Mutations in a minibinder against a bacterial anti-sigma factor antagonist

The target is a bacterial anti-sigma factor antagonist.

Target sequence: MASNFTITFEKGIVKIDLPSRLDATNTEGLQNDLKQFIGKKVEKLVFIATNLEYISSAGLRVIIFAKQKIGVDAHIFLIGASDAILNVVKMSGLDNFMTIQDSF

Starting binder sequence: NNSMSKREEMKLFVKIVAEVFNLLDALLAAKSQEEREKIFEIVLKLEEKYKKRPRLRKYFKKERKKHKKIKNQ

The two are predicted to dock like this:
């Protein structure tokens, strides 16, 4: 199947609309889609997590990949995440380089 | 010269967070106490190496608190 991710890039902002699950079955696809932004000037990288119900360690690694390869200078946002997702993100330490918000 | 820019400090910070994340993930997959002890040793060496960098020192202090229960198991 083609990409399962809605991704936009406008005015320096990459927005990724995450599905209900981000795990080993779909993270390679997301990572491949994100590679197109390597070397571009990205000011904000926004993960829309309003539909996200589950994230595995593979999913968390893709967020680390995005920060390392696309967004060292960018602000990374996690938008609309449930308490369950926030607990996973905080336990992994990724909250140290993300802004957690209800809306963008 | 010998000072890092804010950008290079963030690159280092994210790199070390990624390394610790991978080590903690390996800890969950470890099958022996010997393997767990080797992983903890690596994390402690990373903390010692970067203890003079304020952002990393704060990060490691926070991580020790979170994972205290795993260490005591």
């Amino acid at each position: 199947m083609a990409s399962n991710f809605t991704i936009t890039f406008e005015k320096g902002i990459v927005k990724i609309d995450l599905p209900s699950r981000l795990d080993a079955t779909n993270t390679e696809g997301l990572q491949n889609d994100l590679k197109q932004f390597i070397g571009k000037k990205v000011e904000k990288l926004v993960f829309i997590a309003t539909n996200l119900e589950y994230i595995s360690s593979a999913g968390l690694r893709v967020i680390i990949f995005a920060k390392q390869k696309i967004g060292v200078d960018a602000h990374i946002f996690l938008i609309g995440a449930s308490d369950a997702i926030l607990n996973v993100v905080k336990m992994s330490g990724l909250d140290n380089f993300m802004t957690i918000q209800d809306s963008f | 010269n010998n000072s890092m820019s804010k950008r290079e400090e963030m690159k280092l910070f994210v790199k070390i967070v990624a390394e610790v994340f991978n080590l903690l993930d390996a800890l969950l997959a470890a099958k022996s106490q010997e393997e767990r002890e080797k992983i903890f040793e690596i994390v402690l060496k990373l903390e010692e190496k970067y203890k003079k960098r304020p952002r990393l020192r704060k990060y490691f202090k926070k991580e020790r608190k979170k994972h205290k229960k795993i260490k005591n198991q």

All structures and binding outcomes here are computational predictions, not measurements.

(1) V14I enlarges a valine on binder helix 1 that rests against target K67, Q68 and F97. Predicted affinity is lower, and the starting design remains the incumbent. The variant cannot be placed reliably on the target, so its contacts are unknown, but the site may have little room for an extra carbon.

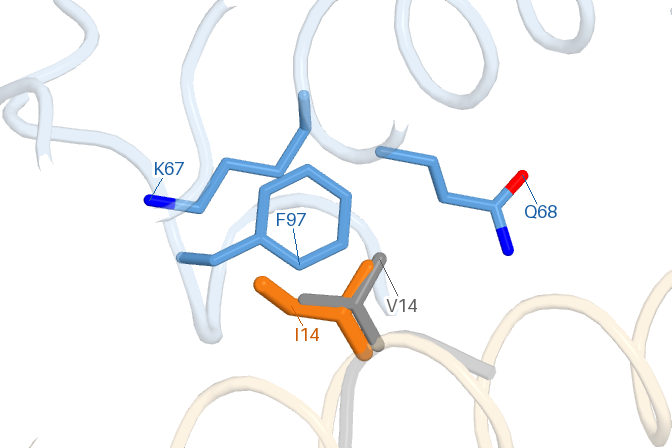
V14I beside target K67, Q68 and F97, with the old side chain gray, the new one orange and target residues blue. Throughout, dashed lines are the polar contacts of just the one model drawn; a bond that most other predictions lack is treated as absent in the text.

(2) K11M and F21H alter two helix 1 residues: binder K11 touches target V72, while binder F21 lies against target S57, L60, R61, I64 and S92. The pair has lower predicted affinity and no well-defined binding mode. A smaller, more polar ring probably suits target L60 and I64 less well, although the loss could come from either mutation.

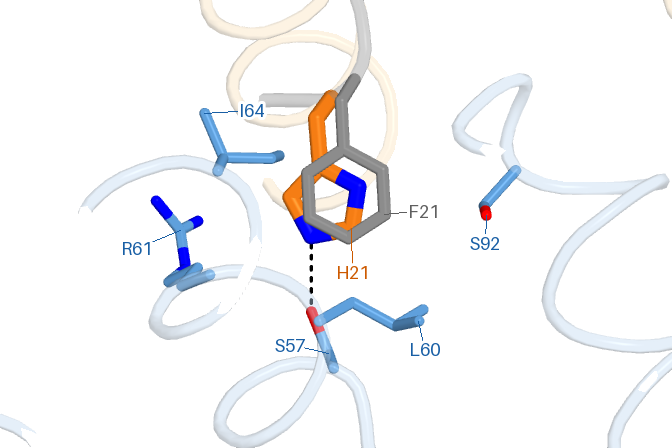
F21H with target S57, L60, R61, I64 and S92.

(3) F21A alone removes the ring that spans target S57, L60, R61, I64 and S92. Predicted affinity is much lower, and the binder's placement becomes uncertain. A methyl group cannot cover the same surface, which suggests that the phenyl ring is a hydrophobic anchor.

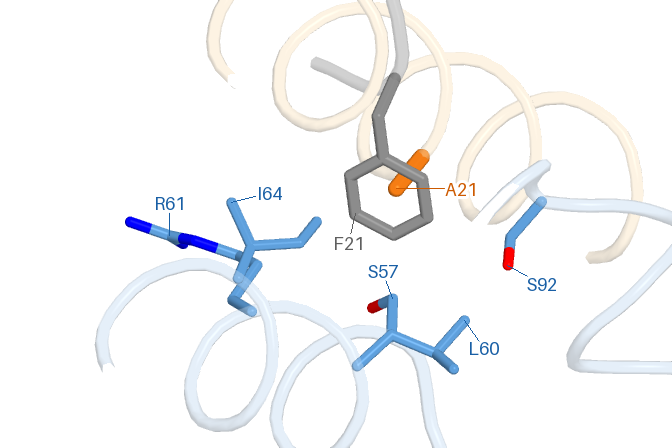
F21A among target S57, L60, R61, I64 and S92.

(4) R7N and K11F replace two basic binder residues that touch target V72; R7 also lies against target D73 and forms a salt bridge with it. The result is much lower predicted affinity, with no dependable model of the complex. Asparagine cannot supply the charge pairing, and a rigid phenyl ring may fit poorly by this target loop, but the two effects are not separated.

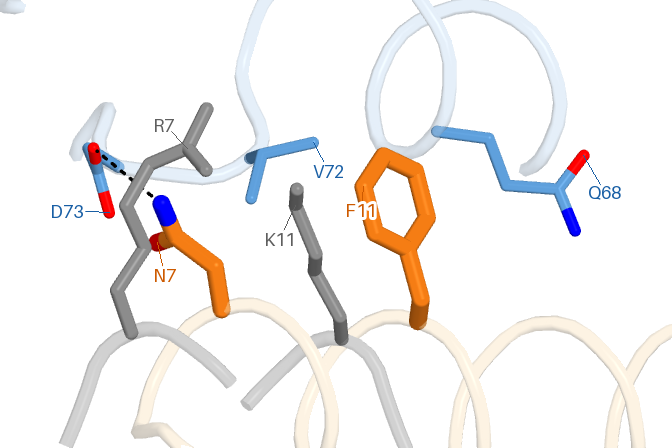
R7N and K11F near target Q68, V72 and D73.

(5) N22L and D25Q change two binder residues that engage target R61, through a hydrogen bond and a salt bridge respectively. Predicted affinity is essentially unchanged, and the incumbent stays. Binder L22 now leans on target R61, while Q25 only grazes target S57. Nonpolar contact with the arginine may offset the lost polar bonds, or those bonds may contribute little.

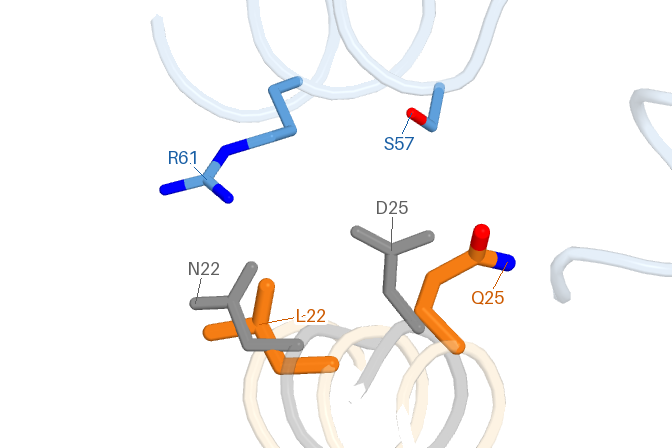
N22L and D25Q with target S57 and R61.

(6) F21R puts a positive charge in place of the ring that contacts target S57, L60, R61, I64 and S92. This variant is far lower in predicted affinity. Its contacts are unresolved, but arginine is plausibly costly to bury against nonpolar residues and close to the like charge of target R61.

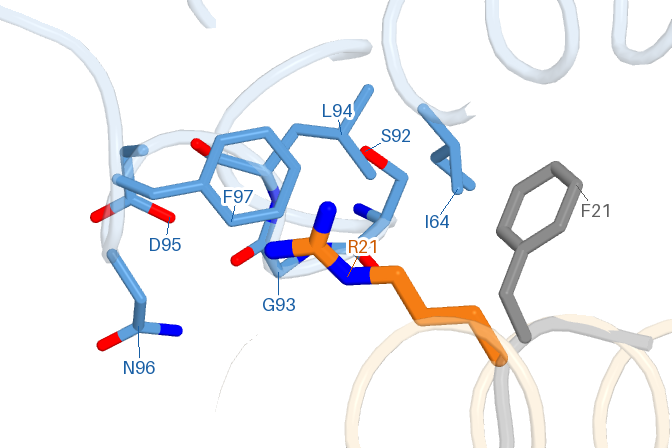
F21R overlaid on the incumbent's pose, with target I64 and S92 through F97.

(7) V14E introduces an acid where the binder's valine meets target K67, Q68 and F97. Predicted affinity is much lower, and no credible bound arrangement emerges. Despite the nearby lysine, the position seems to need nonpolar packing, perhaps because a carboxylate would have to shed water beside target F97.

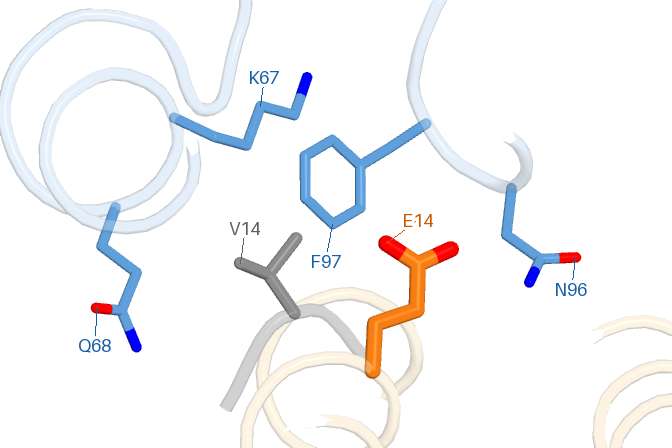
V14E overlaid on the incumbent's pose, with target K67, Q68, N96 and F97.

(8) F13Q removes a binder ring that rests on target N96, and K15E reverses the charge of a residue that just reaches target Q68. Together they give much lower predicted affinity and leave the docking uncertain. Loss of the ring's packing is a reasonable explanation, though the charge reversal may also matter.

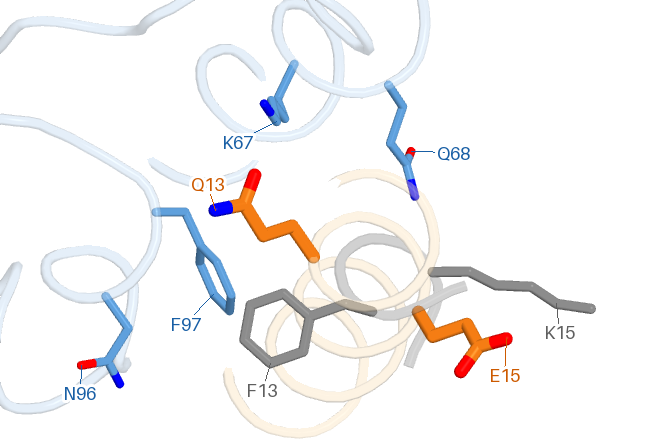
F13Q and K15E near target K67, Q68, N96 and F97.

(9) M10A shortens a helix 1 methionine that lies against target K67 and V72. Predicted affinity is much higher, and the variant becomes the incumbent, so A10 is carried forward. The alanine only brushes target V72, but contacts appear elsewhere: binder L24 meets target M91, and on binder helix 3, R55 hydrogen-bonds to the backbone of target N96 while Y59 rests against that residue. Removing a bulky nonpolar group beside target K67 may let the whole binder settle more favorably.

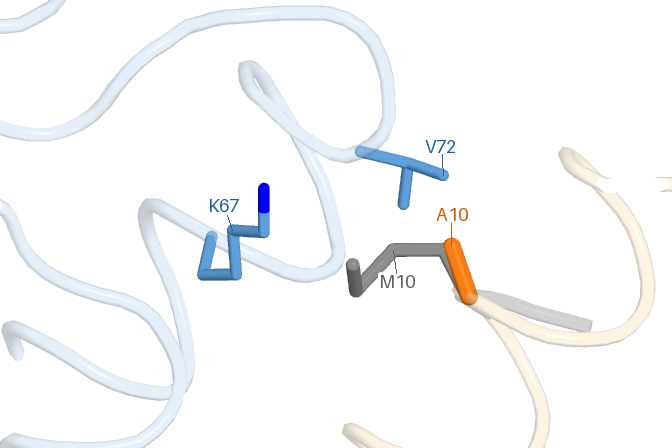
M10A beside target K67 and V72.

(10) F21W enlarges the ring facing target S57, L60, R61, I64 and S92. It comes with D25L, which replaces an aspartate that in the incumbent hydrogen-bonds to target S57 and pairs with target R61. Predicted affinity is far lower, and the complex is poorly defined. The indole may be too large for the site, and the lost polar bonds could add to the cost.

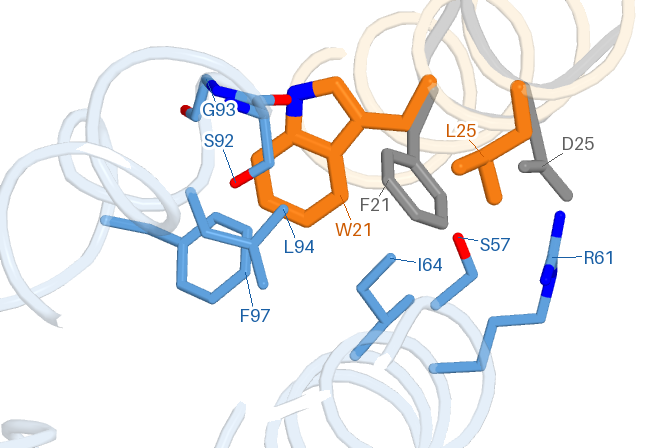
F21W and D25L overlaid on the incumbent's pose, with target residues including S57, R61, I64 and S92.

(11) F13T exchanges the binder ring on target N96 for a small polar side chain. Much lower predicted affinity follows. T13 makes no persistent contact with the target, binder A18 loses its contact with target I64, and binder D25 loses its hydrogen bond to target S57. The ring therefore seems to help seat helix 1 well beyond its own position.

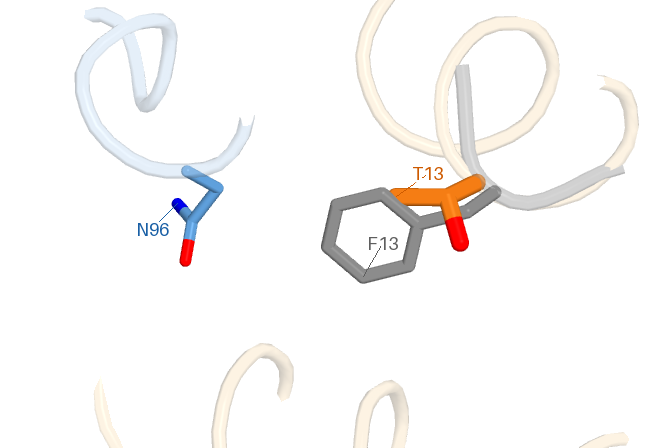
F13T next to target N96.

(12) F21Y adds a hydroxyl to the ring against target S57, L60, R61, I64 and S92, while D25Y replaces the acid bonded to target S57 and R61. Predicted affinity is much lower, with no trustworthy geometry from which to read contacts. Burial of the hydroxyl, or crowding by a second ring one helical turn away, could be responsible.

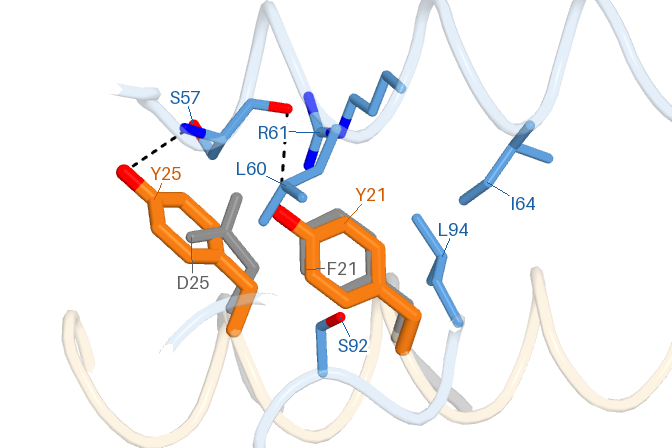
F21Y and D25Y with target S57, L60, R61, I64, S92 and L94.

(13) F13E makes the binder residue on target N96 acidic, and E63M replaces a helix 3 glutamate that skims target M91, G93 and N96. The variant shows much lower predicted affinity and an uncertain orientation. This agrees with a need for the ring at binder position 13, as F13T suggests, but the contribution of E63M is unknown.

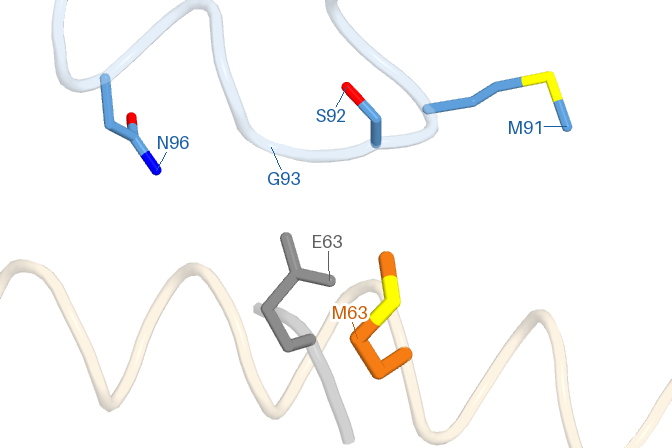
E63M near target M91, S92, G93 and N96.

(14) V17D places a charge where the binder touches target F97, and F21I substitutes a branched aliphatic group for the ring on target S57, L60, R61, I64 and S92. Predicted affinity is far lower, and the new contacts cannot be assigned. Either change could disrupt the nonpolar face of helix 1, and aspartate also tends to destabilize helices.

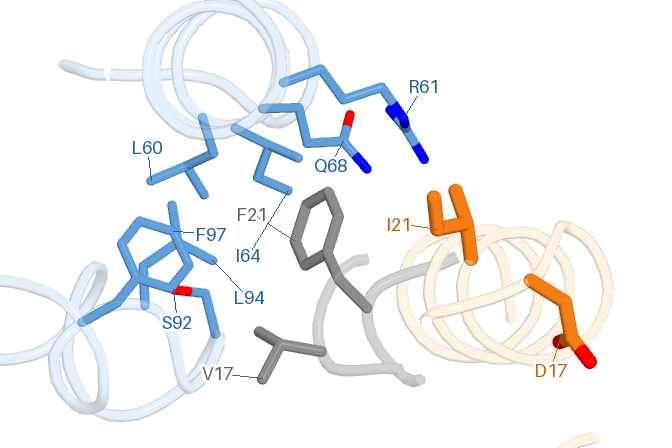
V17D and F21I overlaid on the incumbent's pose, with target residues including L60, I64, L94 and F97.

(15) V17L and A18P alter adjacent binder residues that contact target F97 and I64 respectively. Their predicted affinity is much lower than the incumbent's, without a clear binding mode. Proline lacks the amide hydrogen needed in the middle of a helix and may distort helix 1, so the variant says little about leucine alone.

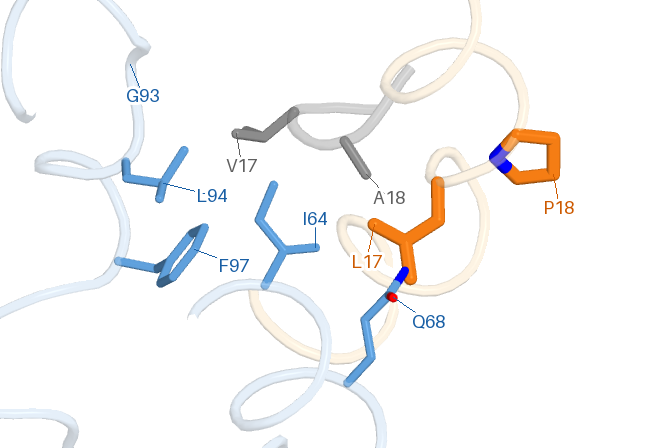
V17L and A18P overlaid on the incumbent's pose, with target I64, Q68, G93, L94 and F97.

(16) L24A trims the helix 1 leucine that sits against target M91. Predicted affinity is much lower. A24 has no lasting contact with the target, which suggests that a nonpolar side chain long enough to reach the methionine is important at this end of the interface.

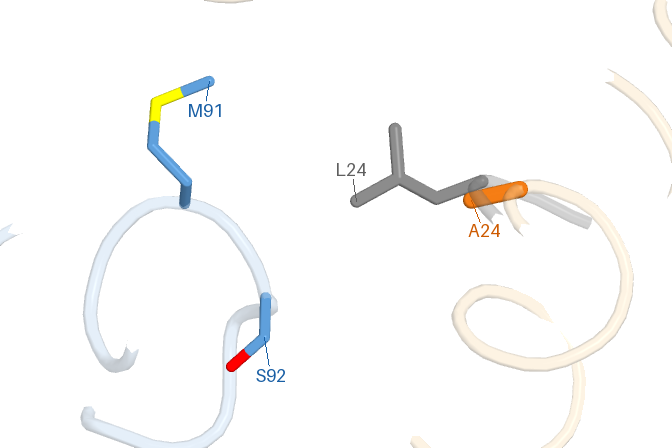
L24A beside target M91 and S92.

(17) M4L changes a binder loop residue with no consistent target contact, and A10E replaces the alanine that lightly touches target V72. Predicted affinity is higher, and both mutations pass into the new incumbent. L4 likewise makes no regular contact, whereas E10 lies along target K67 and forms a salt bridge with it. This charge pairing, which neither methionine nor alanine offers, is a plausible reason for the gain, although neither mutation is tested alone.

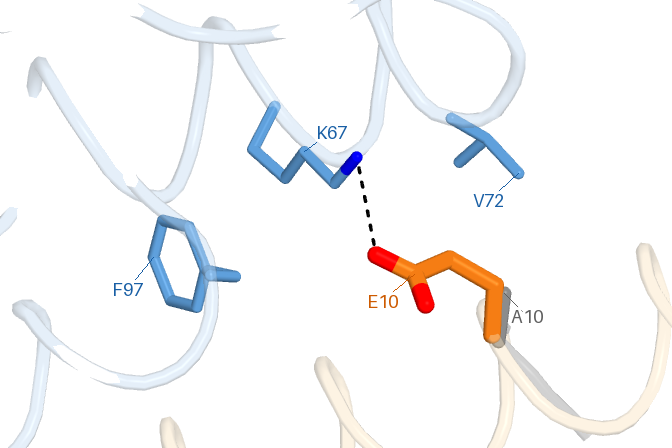
A10E with target K67, V72 and F97.

(18) V14A shrinks the binder valine that meets target K67, Q68 and F97. The variant has much lower predicted affinity and is not retained. A14 keeps only the contact with target K67, and binder A18 and L24 lose their packing against target I64 and M91. A new salt bridge from binder K62 to target D95 does not make up the difference. Valine appears to provide the volume that keeps helix 1 seated.

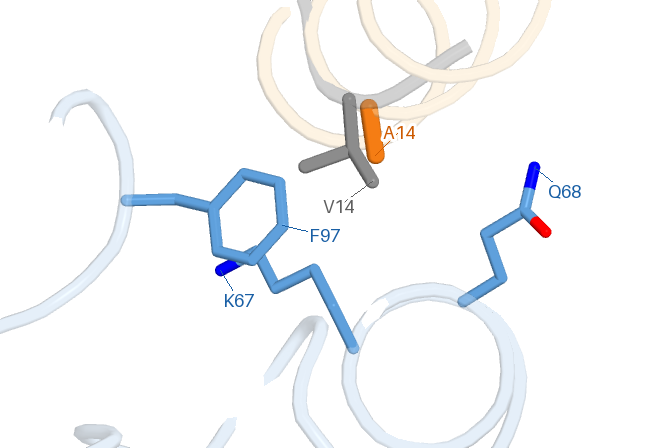
V14A beside target K67, Q68 and F97.

The best design overall is variant 17, which differs from the start by M4L and M10E, the latter reached by way of alanine. Its predicted affinity is much higher than that of the starting design, and its interface is modelled with confidence.

Final binder sequence: NNSLSKREEEKLFVKIVAEVFNLLDALLAAKSQEEREKIFEIVLKLEEKYKKRPRLRKYFKKERKKHKKIKNQ

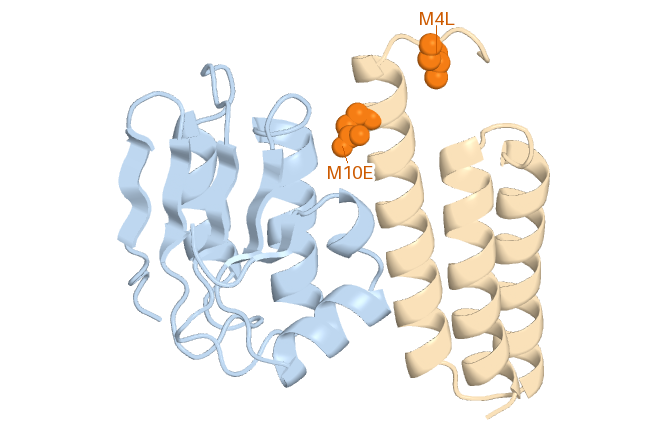
The final complex, with the target pale blue, the binder pale orange and side chains that differ from the start as orange spheres.

The predictions favor a closely fitted nonpolar face on binder helix 1: phenylalanine at 21 against target S57, L60, R61 and S92, valine at 14 against target K67, Q68 and F97, phenylalanine at 13 on target N96, and leucine at 24 on target M91. Single mutations support each of these. Binder V17, on target L94 and F97, and binder A18, on target I64, complete the face but are changed only in double mutants. From helix 3, binder R55 and Y59 engage target N96, and binder K66 and I70 meet target M91, though none of these is tested.

Around this core, the favored design pairs opposite charges: binder R7 with target D73, binder E10 with target K67, and binder D25 with target R61. The last appears replaceable, at least when D25Q accompanies N22L. The predictions disfavor methionine at binder position 10, a change of size or an added charge at 14, a small or charged residue at 21, loss of the ring at 13 and truncation at 24. With less certainty, they also argue against other rings at 21 and proline within helix 1.